The target is Ubiquitin-related modifier 1 homolog.

Target sequence: MVWVYLQFSGGLETLFDNVKSHKVDIPSKKPDRTTVKSVVSYIQKKMLKKNPEMFLKGKELRPGILVLINDIDWELGGKEECIVESNDVVLFLSTLHGG

Starting antibody Fv, with heavy (HC) and light (LC) chains each numbered sequentially: VH: EVKLHQSGAELVNPGASVKISCKAPGYTFTLSNIEWVKQRPGHGLEWIGEIQTGTGSTNYNEKFKDKATFTADTSSNTAYMQLSSLTSDDSAVYYCAKSPWDYWGQGTTVTVSS VL: DIELTQSPSSMYASLGERVTITCKASQDDVDVDNWFQQKPGKSPKTLIYHTDELADGVPSRFSGSGSGQDYSLIISSLEFEDMGIYYCLQYQYGIATFGGGTKLELK

Every structure and effect described here is a prediction, and none comes from measurement.

## Variant 1: LC D29→E

The mutation LC D29→E, in CDR-L1, leaves computed binding essentially unchanged. The aspartate only grazes target K59, and the longer glutamate cannot be placed reliably. Extra reach brings no evident benefit at this edge of the interface, and the parent sequence keeps its aspartate.

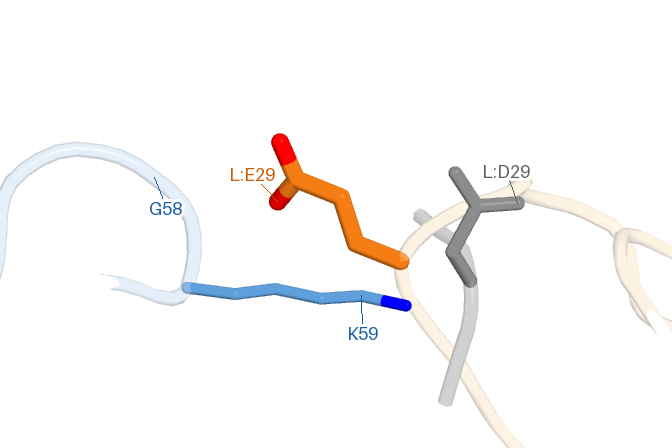
LC D29→E near target G58 and K59, with the old side chain in gray, the new one in orange and target residues in blue. In every panel, a dashed line is a polar contact in that particular model; the text counts only contacts that most of the models share.

## Variant 2: HC T30→A

HC T30→A, in CDR-H1, scores level with the parent sequence. Neither threonine nor alanine makes a lasting contact with the target, which probably explains why the hydroxyl is dispensable. Elsewhere, HC P100 loses its contact with target M1 at no apparent cost. The mutation is not carried forward.

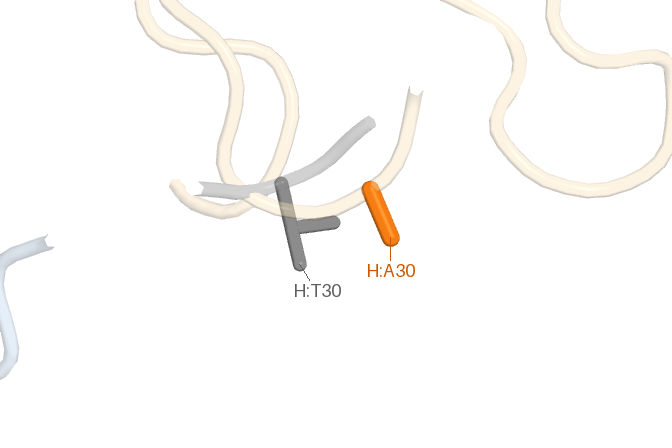
HC T30→A, with the old binder overlaid on the new pose and no target residue near enough to draw.

## Variant 3: HC E50→G

HC E50→G, in CDR-H2, is predicted to impair binding. The glutamate forms a salt bridge with target K46, a lysine that also pairs with HC E35. Glycine has no side chain to offer, and its position in the complex is uncertain. Loss of the charge pair is the likely cause, so the glutamate stays.

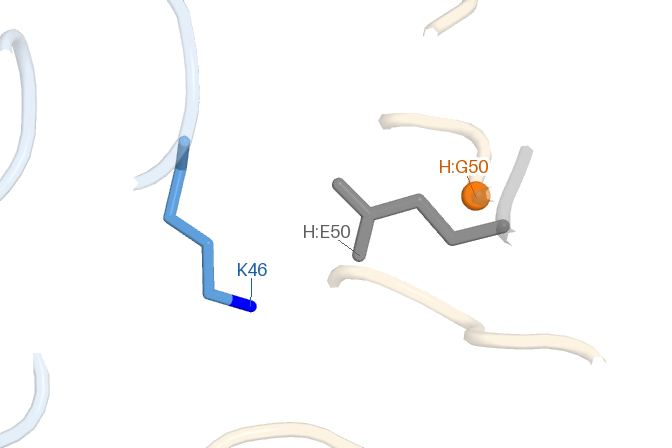
HC E50→G beside target K46.

## Variant 4: HC E50→D

With HC E50→D, computed binding goes up. Both acids form a salt bridge with target K46, so the contacts alone do not explain the gain. Aspartate is one methylene shorter, and it may fit the space beside the lysine better or give up less freedom on pairing. This variant becomes the parent sequence.

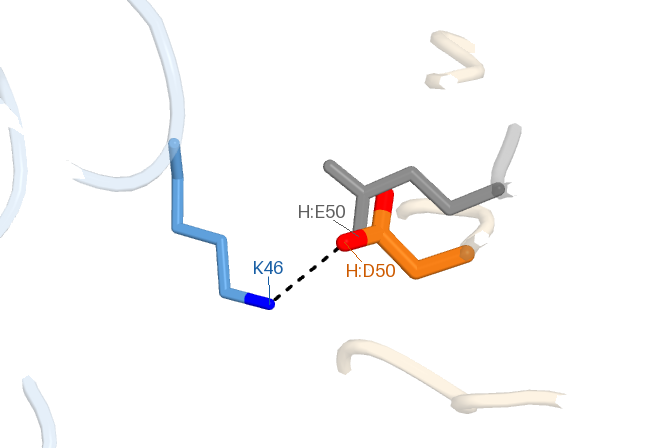
HC E50→D beside target K46.

## Variant 5: LC Y93→E

LC Y93→E, in CDR-L3, scores far below the parent sequence. The tyrosine lies against target Q44, L48 and P52, while its backbone hydrogen-bonds to that of Q44. The glutamate has no well-defined placement. A carboxylate is probably a poor substitute for a broad ring against nonpolar leucine and proline, and the tyrosine is retained.

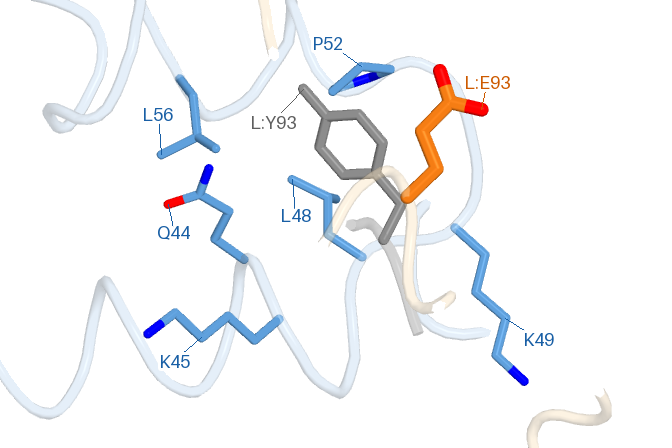
LC Y93→E among target residues including Q44, L48 and P52.

## Variant 6: HC D50→V

Predicted binding is weaker with HC D50→V. Valine cannot reproduce the aspartate's salt bridge to target K46, and where it sits remains unresolved. Together with the glycine variant, this suggests that a short side chain is not enough and that the negative charge matters. The parent sequence keeps HC D50.

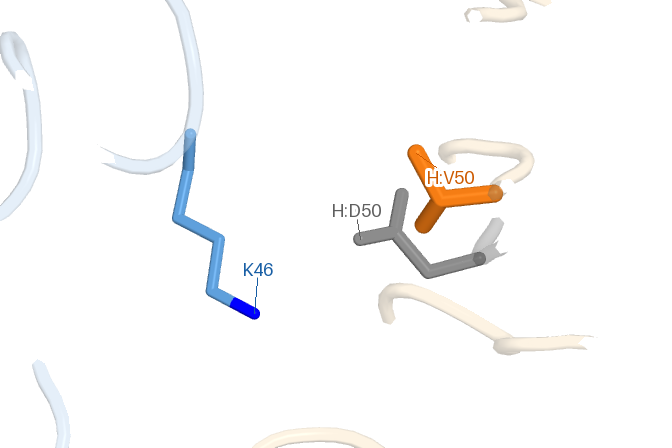
HC D50→V beside target K46.

## Variant 7: LC Y91→E

The modelled interaction gets much stronger with LC Y91→E, in CDR-L3. The tyrosine rests against target K45 and K46. Glutamate preserves the contact with K45 and forms a salt bridge with K46, although LC D33 loses some packing against target K45.

The new charge pair is the likely source of the gain. Glutamate suits adjacent lysines because its methylenes can lie along one while its carboxylate meets the ammonium group of the other. The mutation joins HC D50 in the parent sequence.

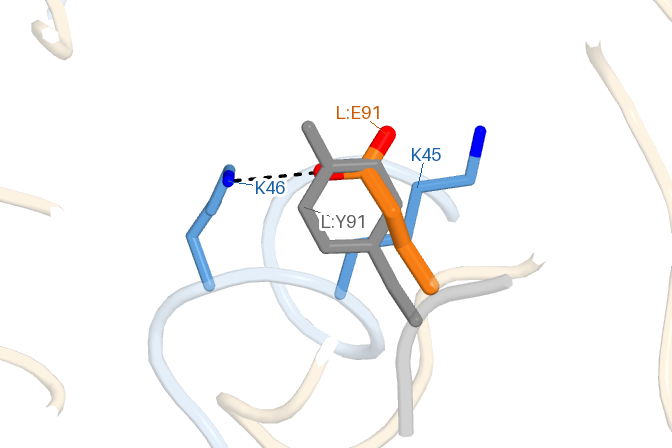
LC Y91→E with target K45 and K46.

## Variant 8: LC G94→M

Computed binding goes down with LC G94→M, in CDR-L3. Methionine keeps the glycine's main-chain hydrogen bond to target K45 and adds contacts along target K46, M47, L48 and K49. LC Q92 also comes to touch target Q44.

Across the interface, however, HC L31 loses its backbone hydrogen bond to target D25, and HC N33 loses both its hydrogen bond to target Y42 and its contact with target K46. The added bulk may shift the target away from CDR-H1, costing more than the local packing returns. Glycine is retained.

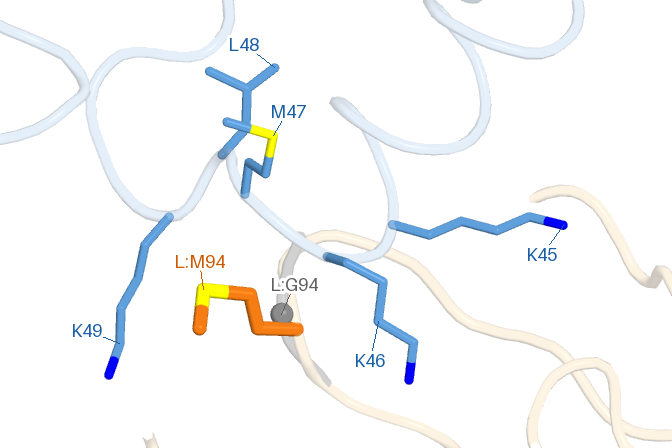
LC G94→M alongside target residues K45 to K49.

## Variant 9: LC Y93→R

LC Y93→R is predicted to impair binding. Arginine preserves the backbone hydrogen bond to target Q44 but exchanges the ring's contacts with target Q44, L48 and P52 for contact with K49. HC S99 now meets target P27, while the backbone bond between HC L31 and target D25 disappears. Lost ring packing probably contributes, as may a positive charge placed near lysines. The variant is set aside.

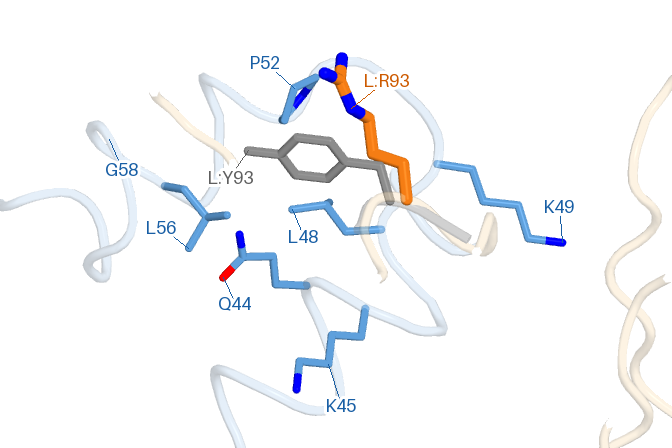
LC Y93→R with target residues including Q44, L48, K49 and P52.

## Variant 10: LC Y93→V

Predicted binding is much weaker with LC Y93→V. Valine holds the backbone bond to target Q44 and touches target L48 and K49, but lacks the tyrosine's packing against Q44 and P52. HC N33 also loses contact with target K46, and HC N59 its hydrogen bond to target K49. Hydrophobicity alone seems insufficient, since a small branched side chain cannot span the same surface. Tyrosine stays.

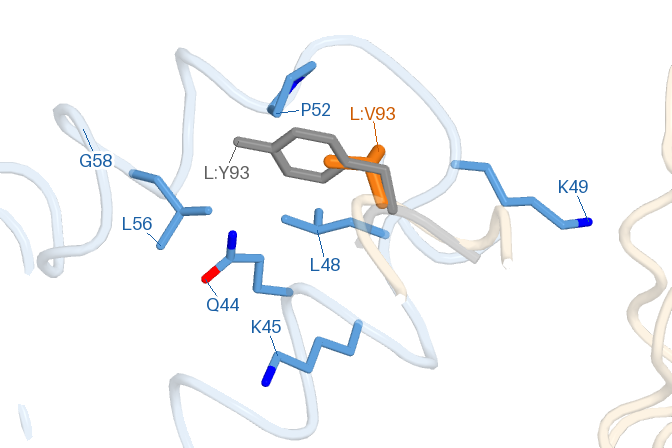
LC Y93→V with target residues including Q44, L48, K49 and P52.

## Variant 11: LC E91→D

LC E91→D scores far below the parent sequence. Aspartate still forms the salt bridge with target K46, but the contact with target K45 is gone, as is that between HC N33 and target K46. The shortening that is favored at HC 50 appears here to leave the side chain unable to serve both lysines. The parent sequence keeps glutamate.

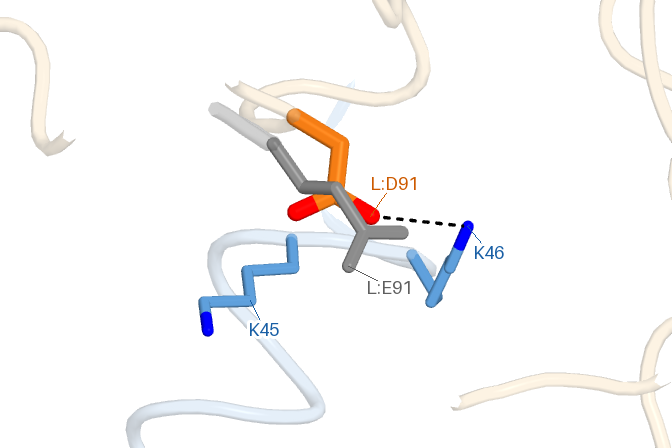
LC E91→D with target K45 and K46.

## Variant 12: HC S99→Y

HC S99→Y, in CDR-H3, is predicted to improve binding. Serine only brushes target P27 and K46, whereas tyrosine settles against both and also reaches target Y42. A proline ring, an aromatic ring and the hydrocarbon stem of a lysine are all good neighbors for tyrosine, which plausibly fills space that serine leaves open. The mutation enters the parent sequence alongside HC D50 and LC E91.

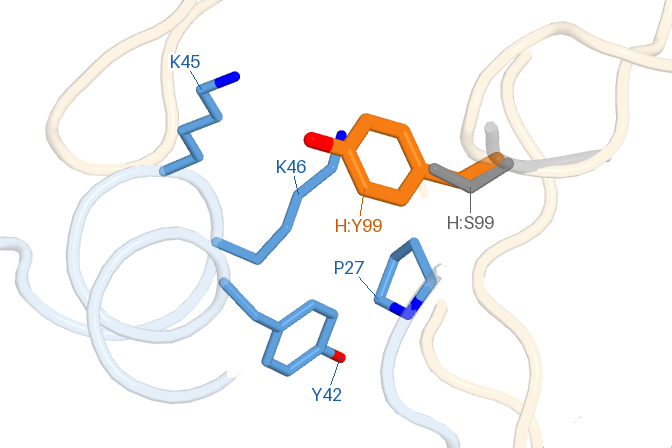
HC S99→Y with target P27, Y42, K45 and K46.

## Variant 13: HC N33→E

The modelled interaction gets weaker with HC N33→E, in CDR-H1. Like asparagine, glutamate hydrogen-bonds to target Y42 and lies against Y42 and K46. The losses occur elsewhere, in the hydrogen bonds from HC L31 and HC N59 to the backbones of target D25 and K46, respectively. The longer side chain may displace its neighbors, or its charge may be excessive beside the acids already surrounding that lysine. Asparagine is retained.

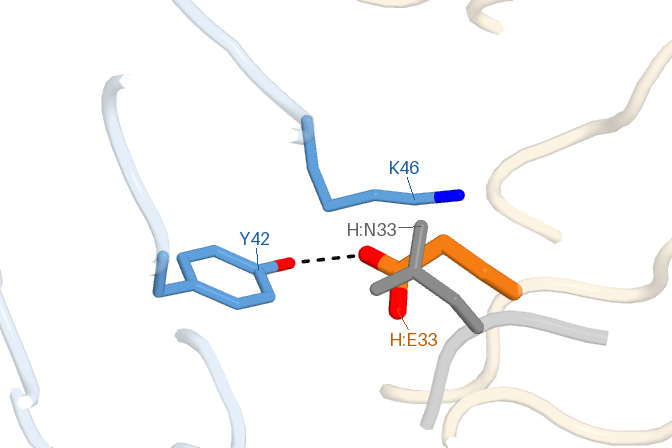
HC N33→E with target Y42 and K46.

## Variant 14: LC Y93→K

With LC Y93→K, computed binding goes down sharply. Lysine keeps only the backbone hydrogen bond to target Q44, giving up the packing against target Q44, L48 and P52, and HC N33 loses contact with target K46. Acidic, basic and small nonpolar replacements all score below tyrosine, which points to loss of the ring as the shared cause. The parent sequence is unchanged.

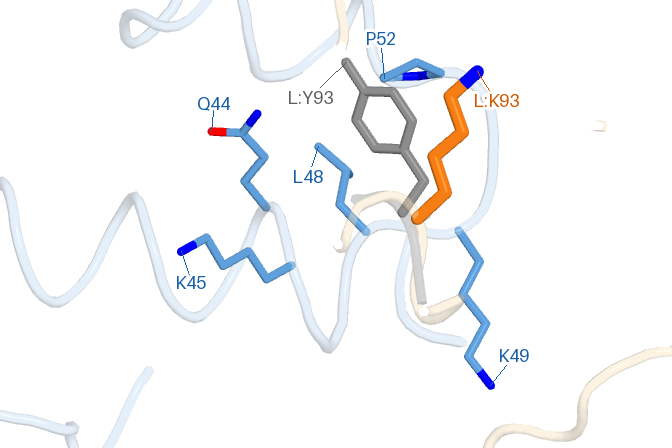
LC Y93→K with target Q44, K45, L48, K49 and P52.

## Variant 15: HC D50→E

HC D50→E, which restores the starting residue, scores below the parent sequence. Glutamate maintains the salt bridge and adds packing against target K46, while HC N59 gains packing against target K49. Yet HC L31 and HC N59 lose their hydrogen bonds to the backbones of target D25 and K46. The extra methylene may push the partners slightly out of register, in keeping with the earlier preference for aspartate, which stays.

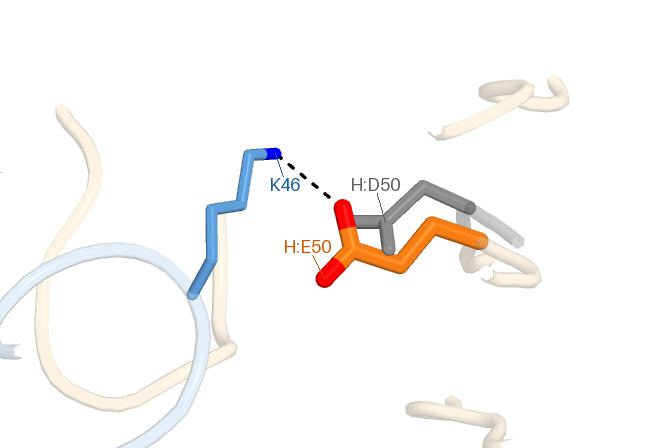
HC D50→E beside target K46.

## Variant 16: LC G94→M

LC G94→M, now made in a parent sequence containing HC Y99, again gives weaker predicted binding. Methionine retains the backbone bond to target K45 and adds contacts from target K46 through K49. Hydrogen bonds are lost between HC L31 and target D25, HC T58 and target K49, and HC N59 and target K46. In both backgrounds, bulk here appears to come at the expense of heavy-chain contacts, and glycine is kept.

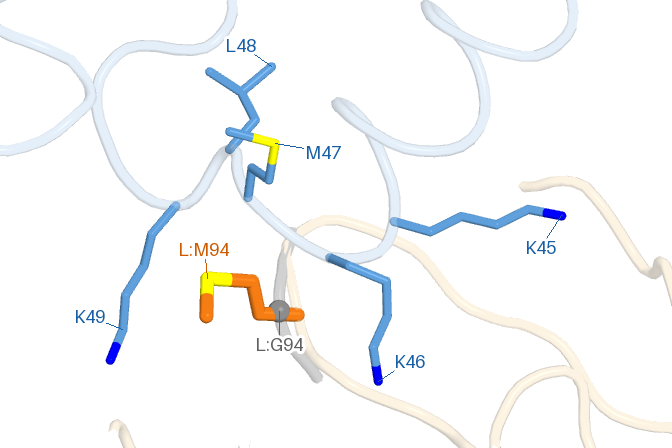
LC G94→M with target K45, K46, M47, L48 and K49.

## The resulting design

The best design is variant 12, which combines HC E50→D, LC Y91→E and HC S99→Y. It scores far above the starting antibody, and its interface is predicted with confidence.

Final sequence: VH: EVKLHQSGAELVNPGASVKISCKAPGYTFTLSNIEWVKQRPGHGLEWIGDIQTGTGSTNYNEKFKDKATFTADTSSNTAYMQLSSLTSDDSAVYYCAKYPWDYWGQGTTVTVSS VL: DIELTQSPSSMYASLGERVTITCKASQDDVDVDNWFQQKPGKSPKTLIYHTDELADGVPSRFSGSGSGQDYSLIISSLEFEDMGIYYCLQEQYGIATFGGGTKLELK

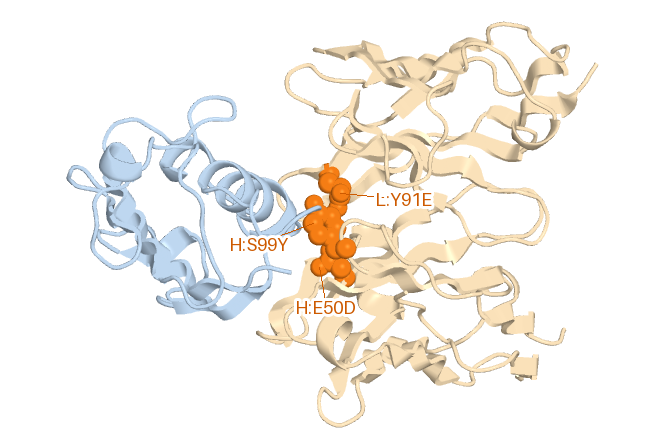
The whole final complex, with the target in pale blue, the binder in pale orange and the side chains that differ from the start as orange spheres.

The predictions favor a binder that meets the target's lysines with acids of suitable length. Target K46 is central, pairing with HC E35, HC D50 and LC E91, with aspartate preferred at HC 50 and glutamate at LC 91. LC D33 and LC D31 pair with target K45 and K59, respectively, although no variant tests their contributions.

Aromatic packing is favored around this charged center, with HC Y99 against target P27, Y42 and K46, and LC Y93 against target Q44, L48 and P52. Glycine at LC 94 and neutral asparagine at HC 33 appear to preserve the hydrogen bonds that HC L31 and HC N59 make to the target backbone.

The predictions disfavor removing the charge at HC 50, shortening the acid at LC 91, placing glutamate at HC 33, or replacing the ring at LC 93 with a charged or small side chain. They also disfavor added bulk, such as methionine at LC 94, that gains local contact while hydrogen bonds are lost elsewhere.